Designing a nanobody against Arabidopsis SUV3

The target was the mitochondrial DExH-box ATP-dependent RNA helicase DExH16 (SUV3) from Arabidopsis thaliana.

Target sequence: LVEDILKVTGDDVEVHTYERLSPLVPLKVPVSSVSSIKTGDCLVTFSRKDIYAYKKTIERAGKHLCSVVYGSLPPETRTAQATRFNDETNDFDVLVASDAIGMGLNLNISRIIFSTLQKYDGSETRDLTVSEIKQIAGRAGRFQSKFPIGEVTCLHKEDLPLLHSSLKSPSPILERAGLFPTFDLLS

Starting nanobody sequence: DVQLVESGGGLVQPGGSLRLSCAASGFTFSEYAVGWFRQAPGKEREFIGAISWSGGDTYYAVSEKGRFTISRDNSKNTLYLQMNSLRPEDTAVYYCAAGEYSDTFDFEYDYWGQGTLVTVSS

Structure prediction before any mutation:
Amino acid sequence: LVEDILKVTGDDVEVHTYERLSPLVPLKVPVSSVSSIKTGDCLVTFSRKDIYAYKKTIERAGKHLCSVVYGSLPPETRTAQATRFNDETNDFDVLVASDAIGMGLNLNISRIIFSTLQKYDGSETRDLTVSEIKQIAGRAGRFQSKFPIGEVTCLHKEDLPLLHSSLKSPSPILERAGLFPTFDLLS
Amino acid sequence: DVQLVESGGGLVQPGGSLRLSCAASGFTFSEYAVGWFRQAPGKEREFIGAISWSGGDTYYAVSEKGRFTISRDNSKNTLYLQMNSLRPEDTAVYYCAAGEYSDTFDFEYDYWGQGTLVTVSS
């Protein structure tokens, strides 16, 4: 346990940073063009159709190949996709994924890019919650990894205010594997 | 008029090999992911594997890994399935399918062929 690291210091943004040892940097500029996609990017979307549509769009630009991860993939396929994304020796250096990213997977993500801040939840289309945004964004960057500093942004500049305000909002708990035990800060 | 036409099926002895082909027409083949499925009598349709629009990415069902190889030739508008070390359990009708957005599962495929029968028997 790393209990000393988790001390609450009050009412500032560092409470969120201390719950993860890797810094998370909200970017002020959207990724509005395929030409701005770079190695280590994870484009997050919320339907299988959109995953494959974005994969095709990115790959047609000819600079990257995409691995895919979503919840209904067979476990062996999810593992193979993650391994290929993490492997520096091939061109599959971009990930297109659902909000199921990182559940039991080691993914070396440099930058999370939200394609939208809305999802269909089985009954209605709704905004992502603050907790959902933080959980997904927190997948960028890993302590002692290739990408120790994580970045997060959106495809559309119109989504940036909600992203930024959500990342500044208090969260009950943000858990990370290994060195980041959690505790209830405010709730 | 979209068509996917499988060929190369037939009777083969256990341990043998077959190469199936799927000829595509009526759409821009090189813009589609394509895959192979099979259906044995009395069973549900089973995914075998798929290959991305460019051929740069392939996916295989775990149970078929190592025996079957999927390839495509976009200049000939043709998808292939090489099947080795065939067993009686591989007896099925084999289908090719094409989908603009699908690389791995049958829920996303738009066009289907009529199938070619493969029988593995002594």

Every structure and binding outcome here is a prediction from a modeled interface, not a measurement.

1. The first variant changed the binder, numbered sequentially along its chain, from A to D at position 33 (CDR1), G to Y at 56 (CDR2) and F to Y at 105 (CDR3). Computed binding stayed equally poor. Neither the start nor the variant could be placed reliably on the target, so there were no contacts to compare, and the start remained the working design.

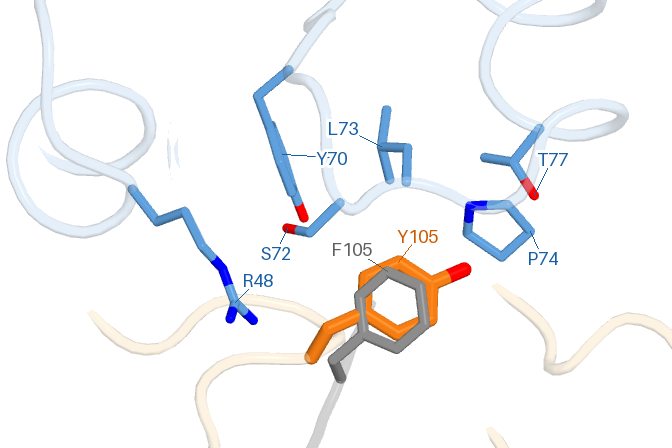
F to Y at position 105 near target R48, Y70, L73 and P74, with the old side chain gray, the new one orange and target residues blue. Only one of the repeated predictions is pictured each time, with dashes for its possible hydrogen bonds; the text counts only contacts that most of the models share.

2. The next variant combined S to D at position 52 (CDR2), G to Y at 56 and F to L at 105. It was no better a predicted binder and was set aside. Its position on the target remained uncertain.

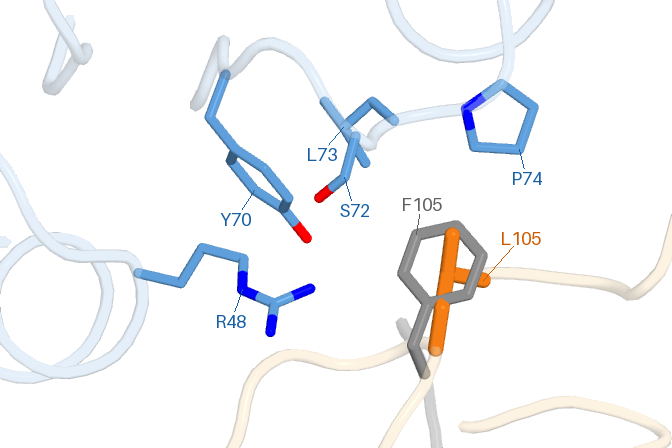
F to L at position 105, with target R48, Y70, L73 and P74.

3. A to D at position 33 and G to Y at 56 were joined by F to I at 105. Computed binding was again unchanged, and the start was retained. With branched isoleucine at 105, this combination still lacked a dependable interface.

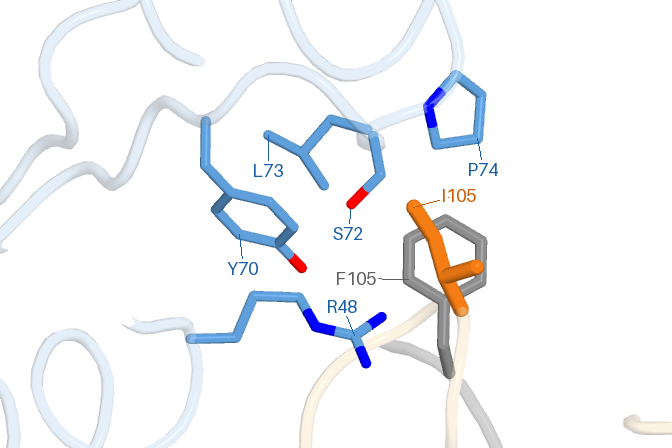
F to I at position 105, beside target R48, Y70, L73 and P74.

4. A single CDR3 substitution, D to F at position 103, was computed to be neutral and was not kept. Trading a negative charge for an aromatic ring left the binding mode unresolved.

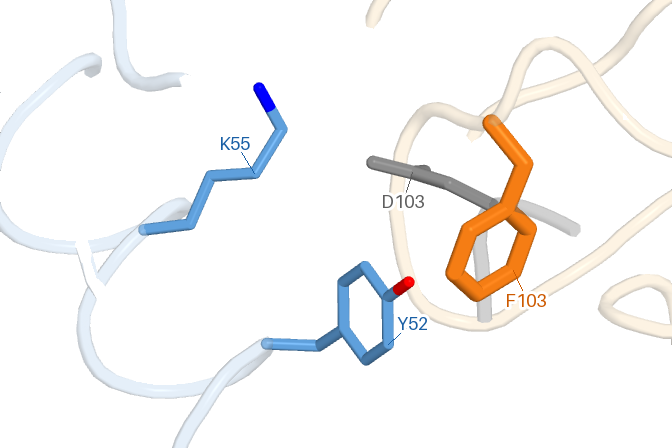
D to F at position 103, with target Y52 and K55.

5. With G to Y at position 56 alone, computed binding went up, and this became the working design. The binder now took a defined position, with its Y56 against target L65. Glycine has no side chain to cover a leucine, so the ring probably supplied useful hydrophobic contact. Variants 1 to 3 had carried the same tyrosine, which suggests that their other substitutions canceled its benefit.

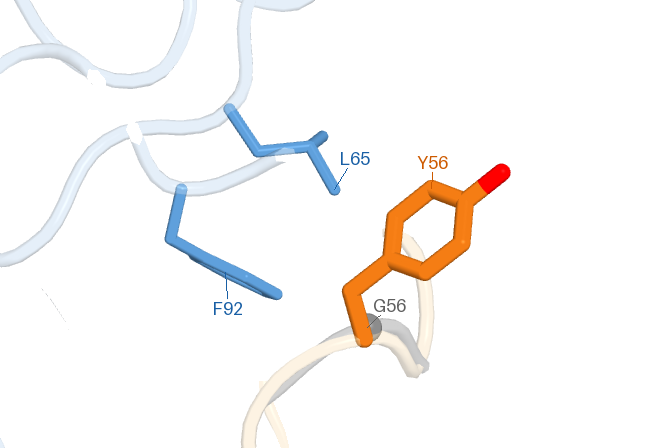
G to Y at position 56 near target L65 and F92, with the old binder overlaid on the new pose.

6. A to D at position 33, T to Y at 104 (CDR3) and F to L at 105 gave a poorer predicted binder, which was dropped. Binder F105 had rested on target loop residues L73 and P74, while A33 and T104 had no lasting contacts. The variant had no reliable placement, and no single substitution could be blamed.

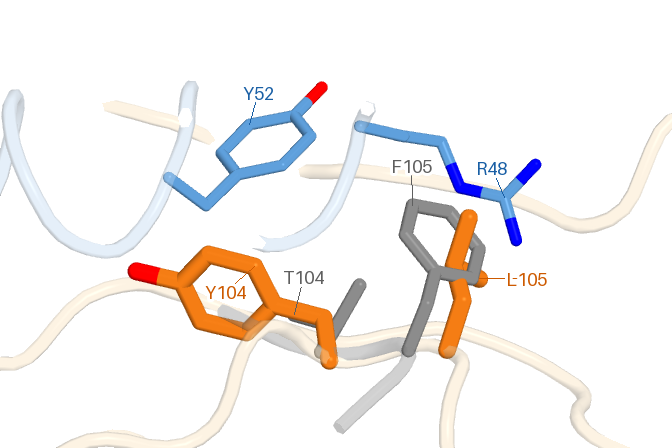
F to L at position 105 and T to Y at 104 near target R48 and Y52, with the old binder overlaid on the new pose.

7. This variant spanned all three CDRs: E to Y at position 31, S to R at 54, Y to V at 101, S to I at 102 and F to I at 107. Computed binding went down, and the working design stood. Binder E31 had formed salt bridges with target K56 and R60, and binder Y101 had lain against target K49 and A53. No credible interface remained, perhaps because an acid and a broad ring had both been taken from this basic helix.

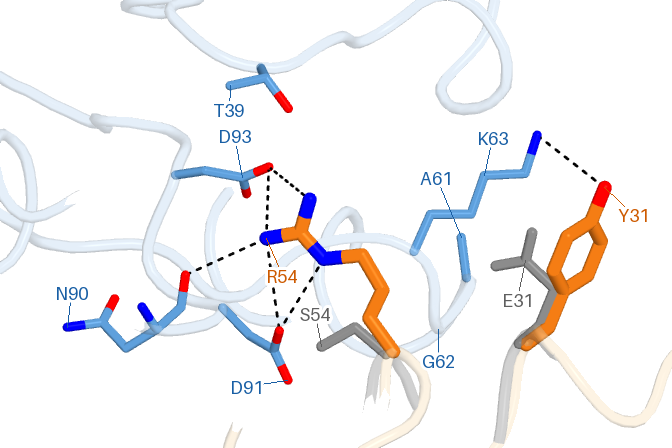
E to Y at position 31 and S to R at 54 near target K63, N90, D91 and D93, with the old binder overlaid on the new pose.

8. Together, A to D at position 33, S to P at 102 and F to L at 105 were computed to be unfavorable and were discarded. Binder S102 had only grazed target Y52, and binder F105 had covered target L73 and P74. The variant could not be positioned with confidence. Proline may have constrained CDR3, but variant 6 shared the other two substitutions and declined without it.

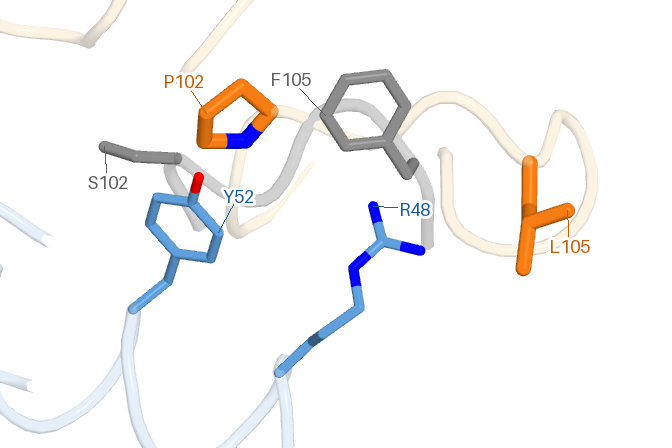
F to L at position 105 and S to P at 102 near target R48 and Y52, with the old binder overlaid on the new pose.

9. Next came A to D at position 33, Y to H at 56, Y to W at 59 (CDR2), T to Y at 104 and Y to S at 109 (CDR3). Computed binding went up sharply, and all five were carried forward. The binder shifted, and two previously unengaged positions reached the target: D33 formed a salt bridge with target K56, and Y104 lay against target L73, P74 and T77. Binder H56 kept the contact with target L65, while W59 and S109 made no steady contact. Binder E31 lost its salt bridges, and its backbone hydrogen bond moved from target K56 to R60. The new charge pair and larger ring plausibly helped, but both substitutions were also in variant 6, so any benefit apparently depended on context.

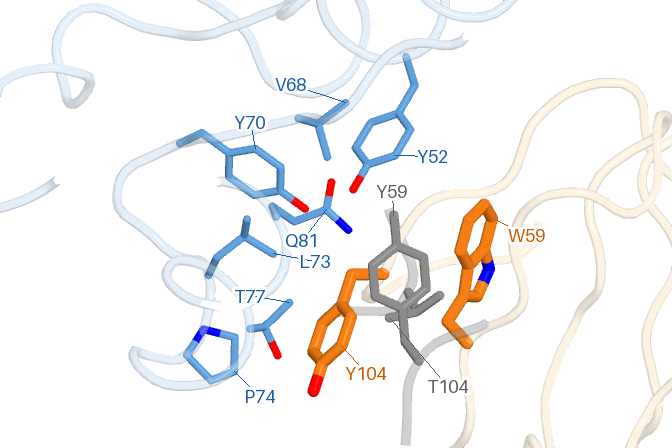
T to Y at position 104 and Y to W at 59, with target L73, P74, T77 and Q81.

10. Within CDR2, S to Y at position 52, S to H at 54 and H to R at 56 made a better predicted binder, the new working design. Neither serine had engaged the target steadily. Now binder Y52 leaned on target K55, and H54 hydrogen-bonded to target E59 and touched L65. Binder R56 still covered L65 and added a salt bridge with target D91. Elsewhere, binder Y104 left target L73 and gained Y52, V68 and a hydrogen bond to Q81, while binder D33 and W53 lost their contacts with target K56. The longer CDR2 side chains may together have outweighed those losses.

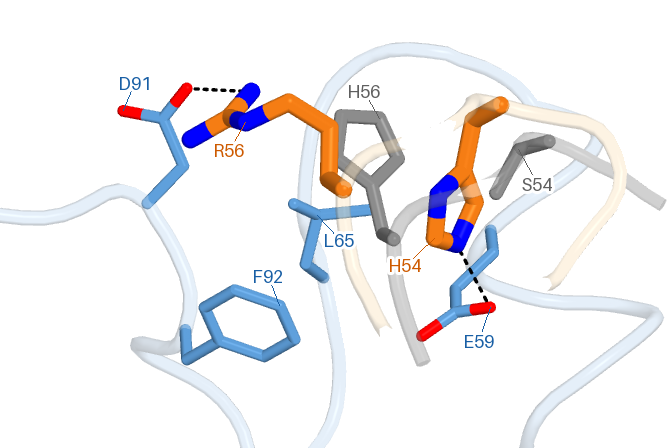
H to R at position 56 and S to H at 54, with target E59, L65, D91 and F92.

11. With D to Q at position 57 (CDR2), Y to W at 101, D to Y at 103 and D to W at 106, computed binding went down steeply, and the variant was rejected. Binder D57 had formed salt bridges with target K55 and R84, and D103 with target R48, whereas Y101 and D106 made only glancing contacts. The variant lost its defined placement, most plausibly because it removed acids facing a positively charged surface.

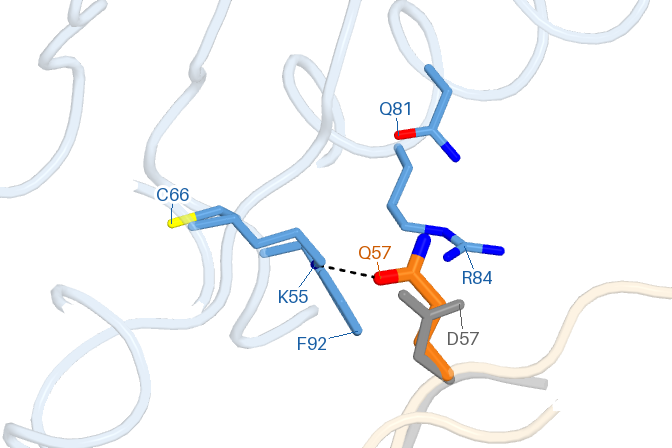
D to Q at position 57, with target K55, R84 and F92.

12. The combination of S to D at position 30 (CDR1), H to S at 54, F to L at 105 and E to Q at 108 (CDR3) was computed to be favorable and became the working design. Binder L105 kept phenylalanine's contacts with target L73 and P74 and added R48 and Y70. Position 30 still only brushed target R60, and 108 stayed unengaged. The H54 contacts disappeared, as did the hydrogen bonds from binder E31 to target R60 and binder Y104 to target Q81. Leucine may have fitted this patch better than a flat ring, but it was never tested alone and had not rescued variants 2, 6 or 8.

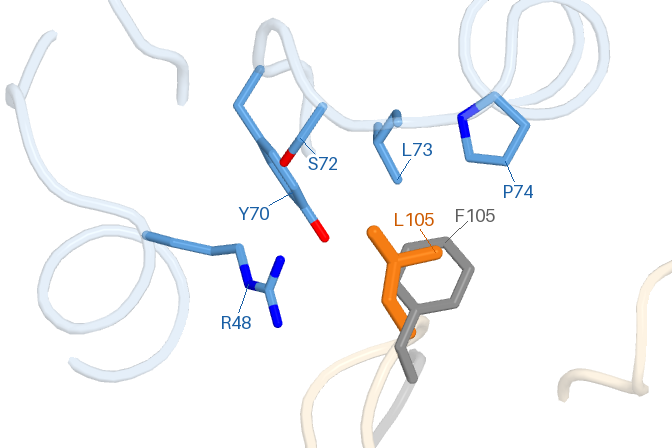
F to L at position 105, among target R48, Y70, L73 and P74.

13. Y to S at position 52, S to Y at 54 and Q to E at 108 yielded a poorer predicted binder and were not kept. Binder Y54 gained a hydrogen bond to target K55 and contacts with E59, L65 and F92. However, binder position 52 no longer reached K55, R56 left L65, and D57 left F92. The new ring may have displaced its neighbors from useful contacts.

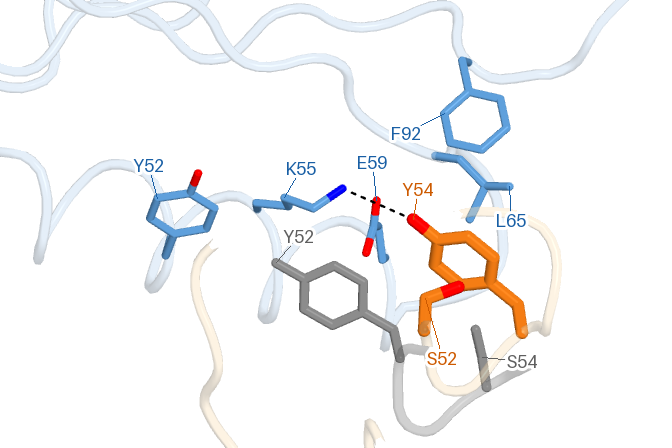
S to Y at position 54 and Y to S at 52, with target K55, E59, L65 and F92.

14. On its own, D to W at position 57 was computed to be strongly unfavorable, so aspartate stayed. Despite lying near the like charge of target E59, binder D57 had paired with target K55 and R84 and rested against F92. With tryptophan, no trustworthy interface emerged. Lost charge, added bulk or both could have been responsible.

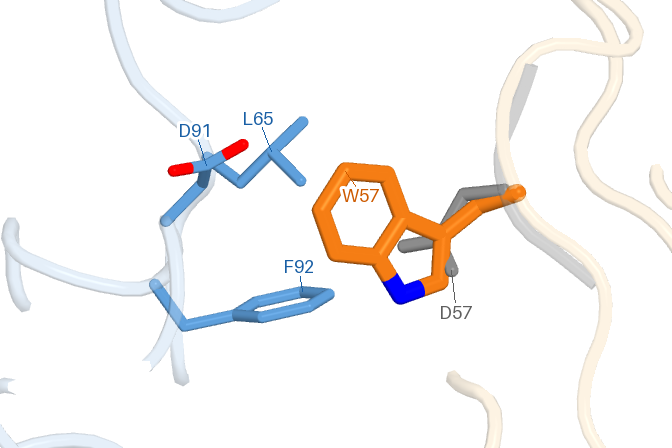
D to W at position 57 near target L65, D91 and F92, with the old binder overlaid on the new pose.

15. After D to Q at position 30, D to Q at 57 and D to E at 106, computed binding went far down, and the working design was retained. Binder D30 and D106 had merely skimmed target R60 and R48, respectively, so removal of the D57 salt bridges was the likeliest reason the variant found no settled position. Glutamine is much smaller than tryptophan, which suggests that charge mattered, although this substitution was not isolated.

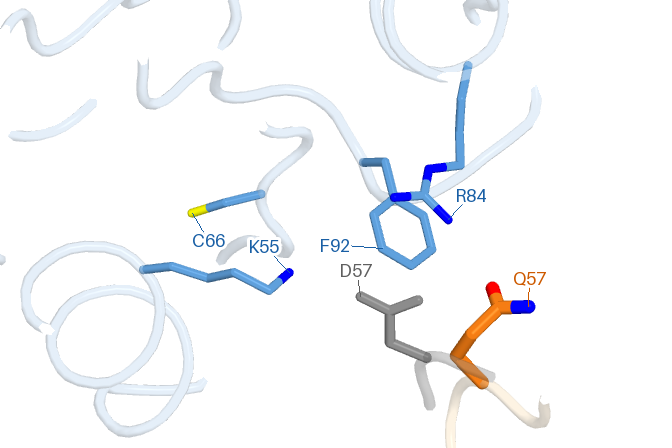
D to Q at position 57, beside target K55, C66, R84 and F92.

The best design overall was variant 12, a far better predicted binder than the start, with a confidently modeled interface.

Final sequence: DVQLVESGGGLVQPGGSLRLSCAASGFTFDEYDVGWFRQAPGKEREFIGAIYWSGRDTWYAVSEKGRFTISRDNSKNTLYLQMNSLRPEDTAVYYCAAGEYSDYLDFQSDYWGQGTLVTVSS

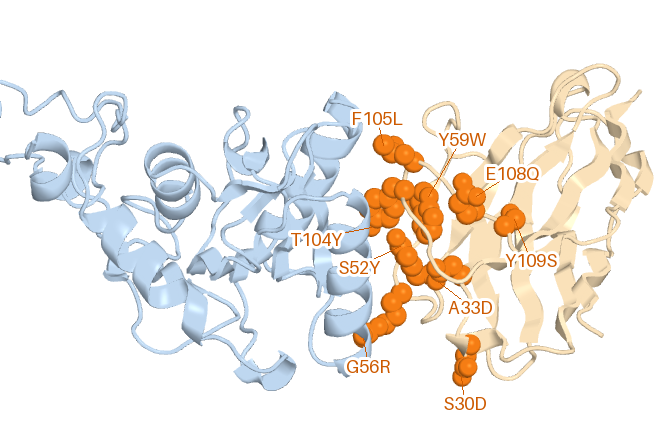
The final complex, with the target pale blue, the binder pale orange and side chains that differ from the start as orange spheres.

The predictions favored a binder that met this target's basic helices with acids and covered the neighboring surface with large side chains. Binder D57, paired with target K55 and R84, had the clearest support, and D103 paired with target R48. Position 56 favored a side chain able to cover target L65, as tyrosine, histidine and arginine all did. Aromatic residues lined the helix, with binder Y52 on target K55 and W53 on target E59 and R60, while binder E100 made a backbone hydrogen bond with target K56. Binder Y104 offered a ring to target Y52, V68 and Q81 and a hydrogen bond to R84, and nonpolar L105 fitted against target R48, Y70, L73 and P74. The substitutions at 52, 104 and 105 were favored only in combination with others.

The predictions argued most strongly against replacing D57 with an uncharged residue. They also disfavored combinations that stripped away other salt-bridging acids or moved the CDR2 tyrosine from position 52 to 54.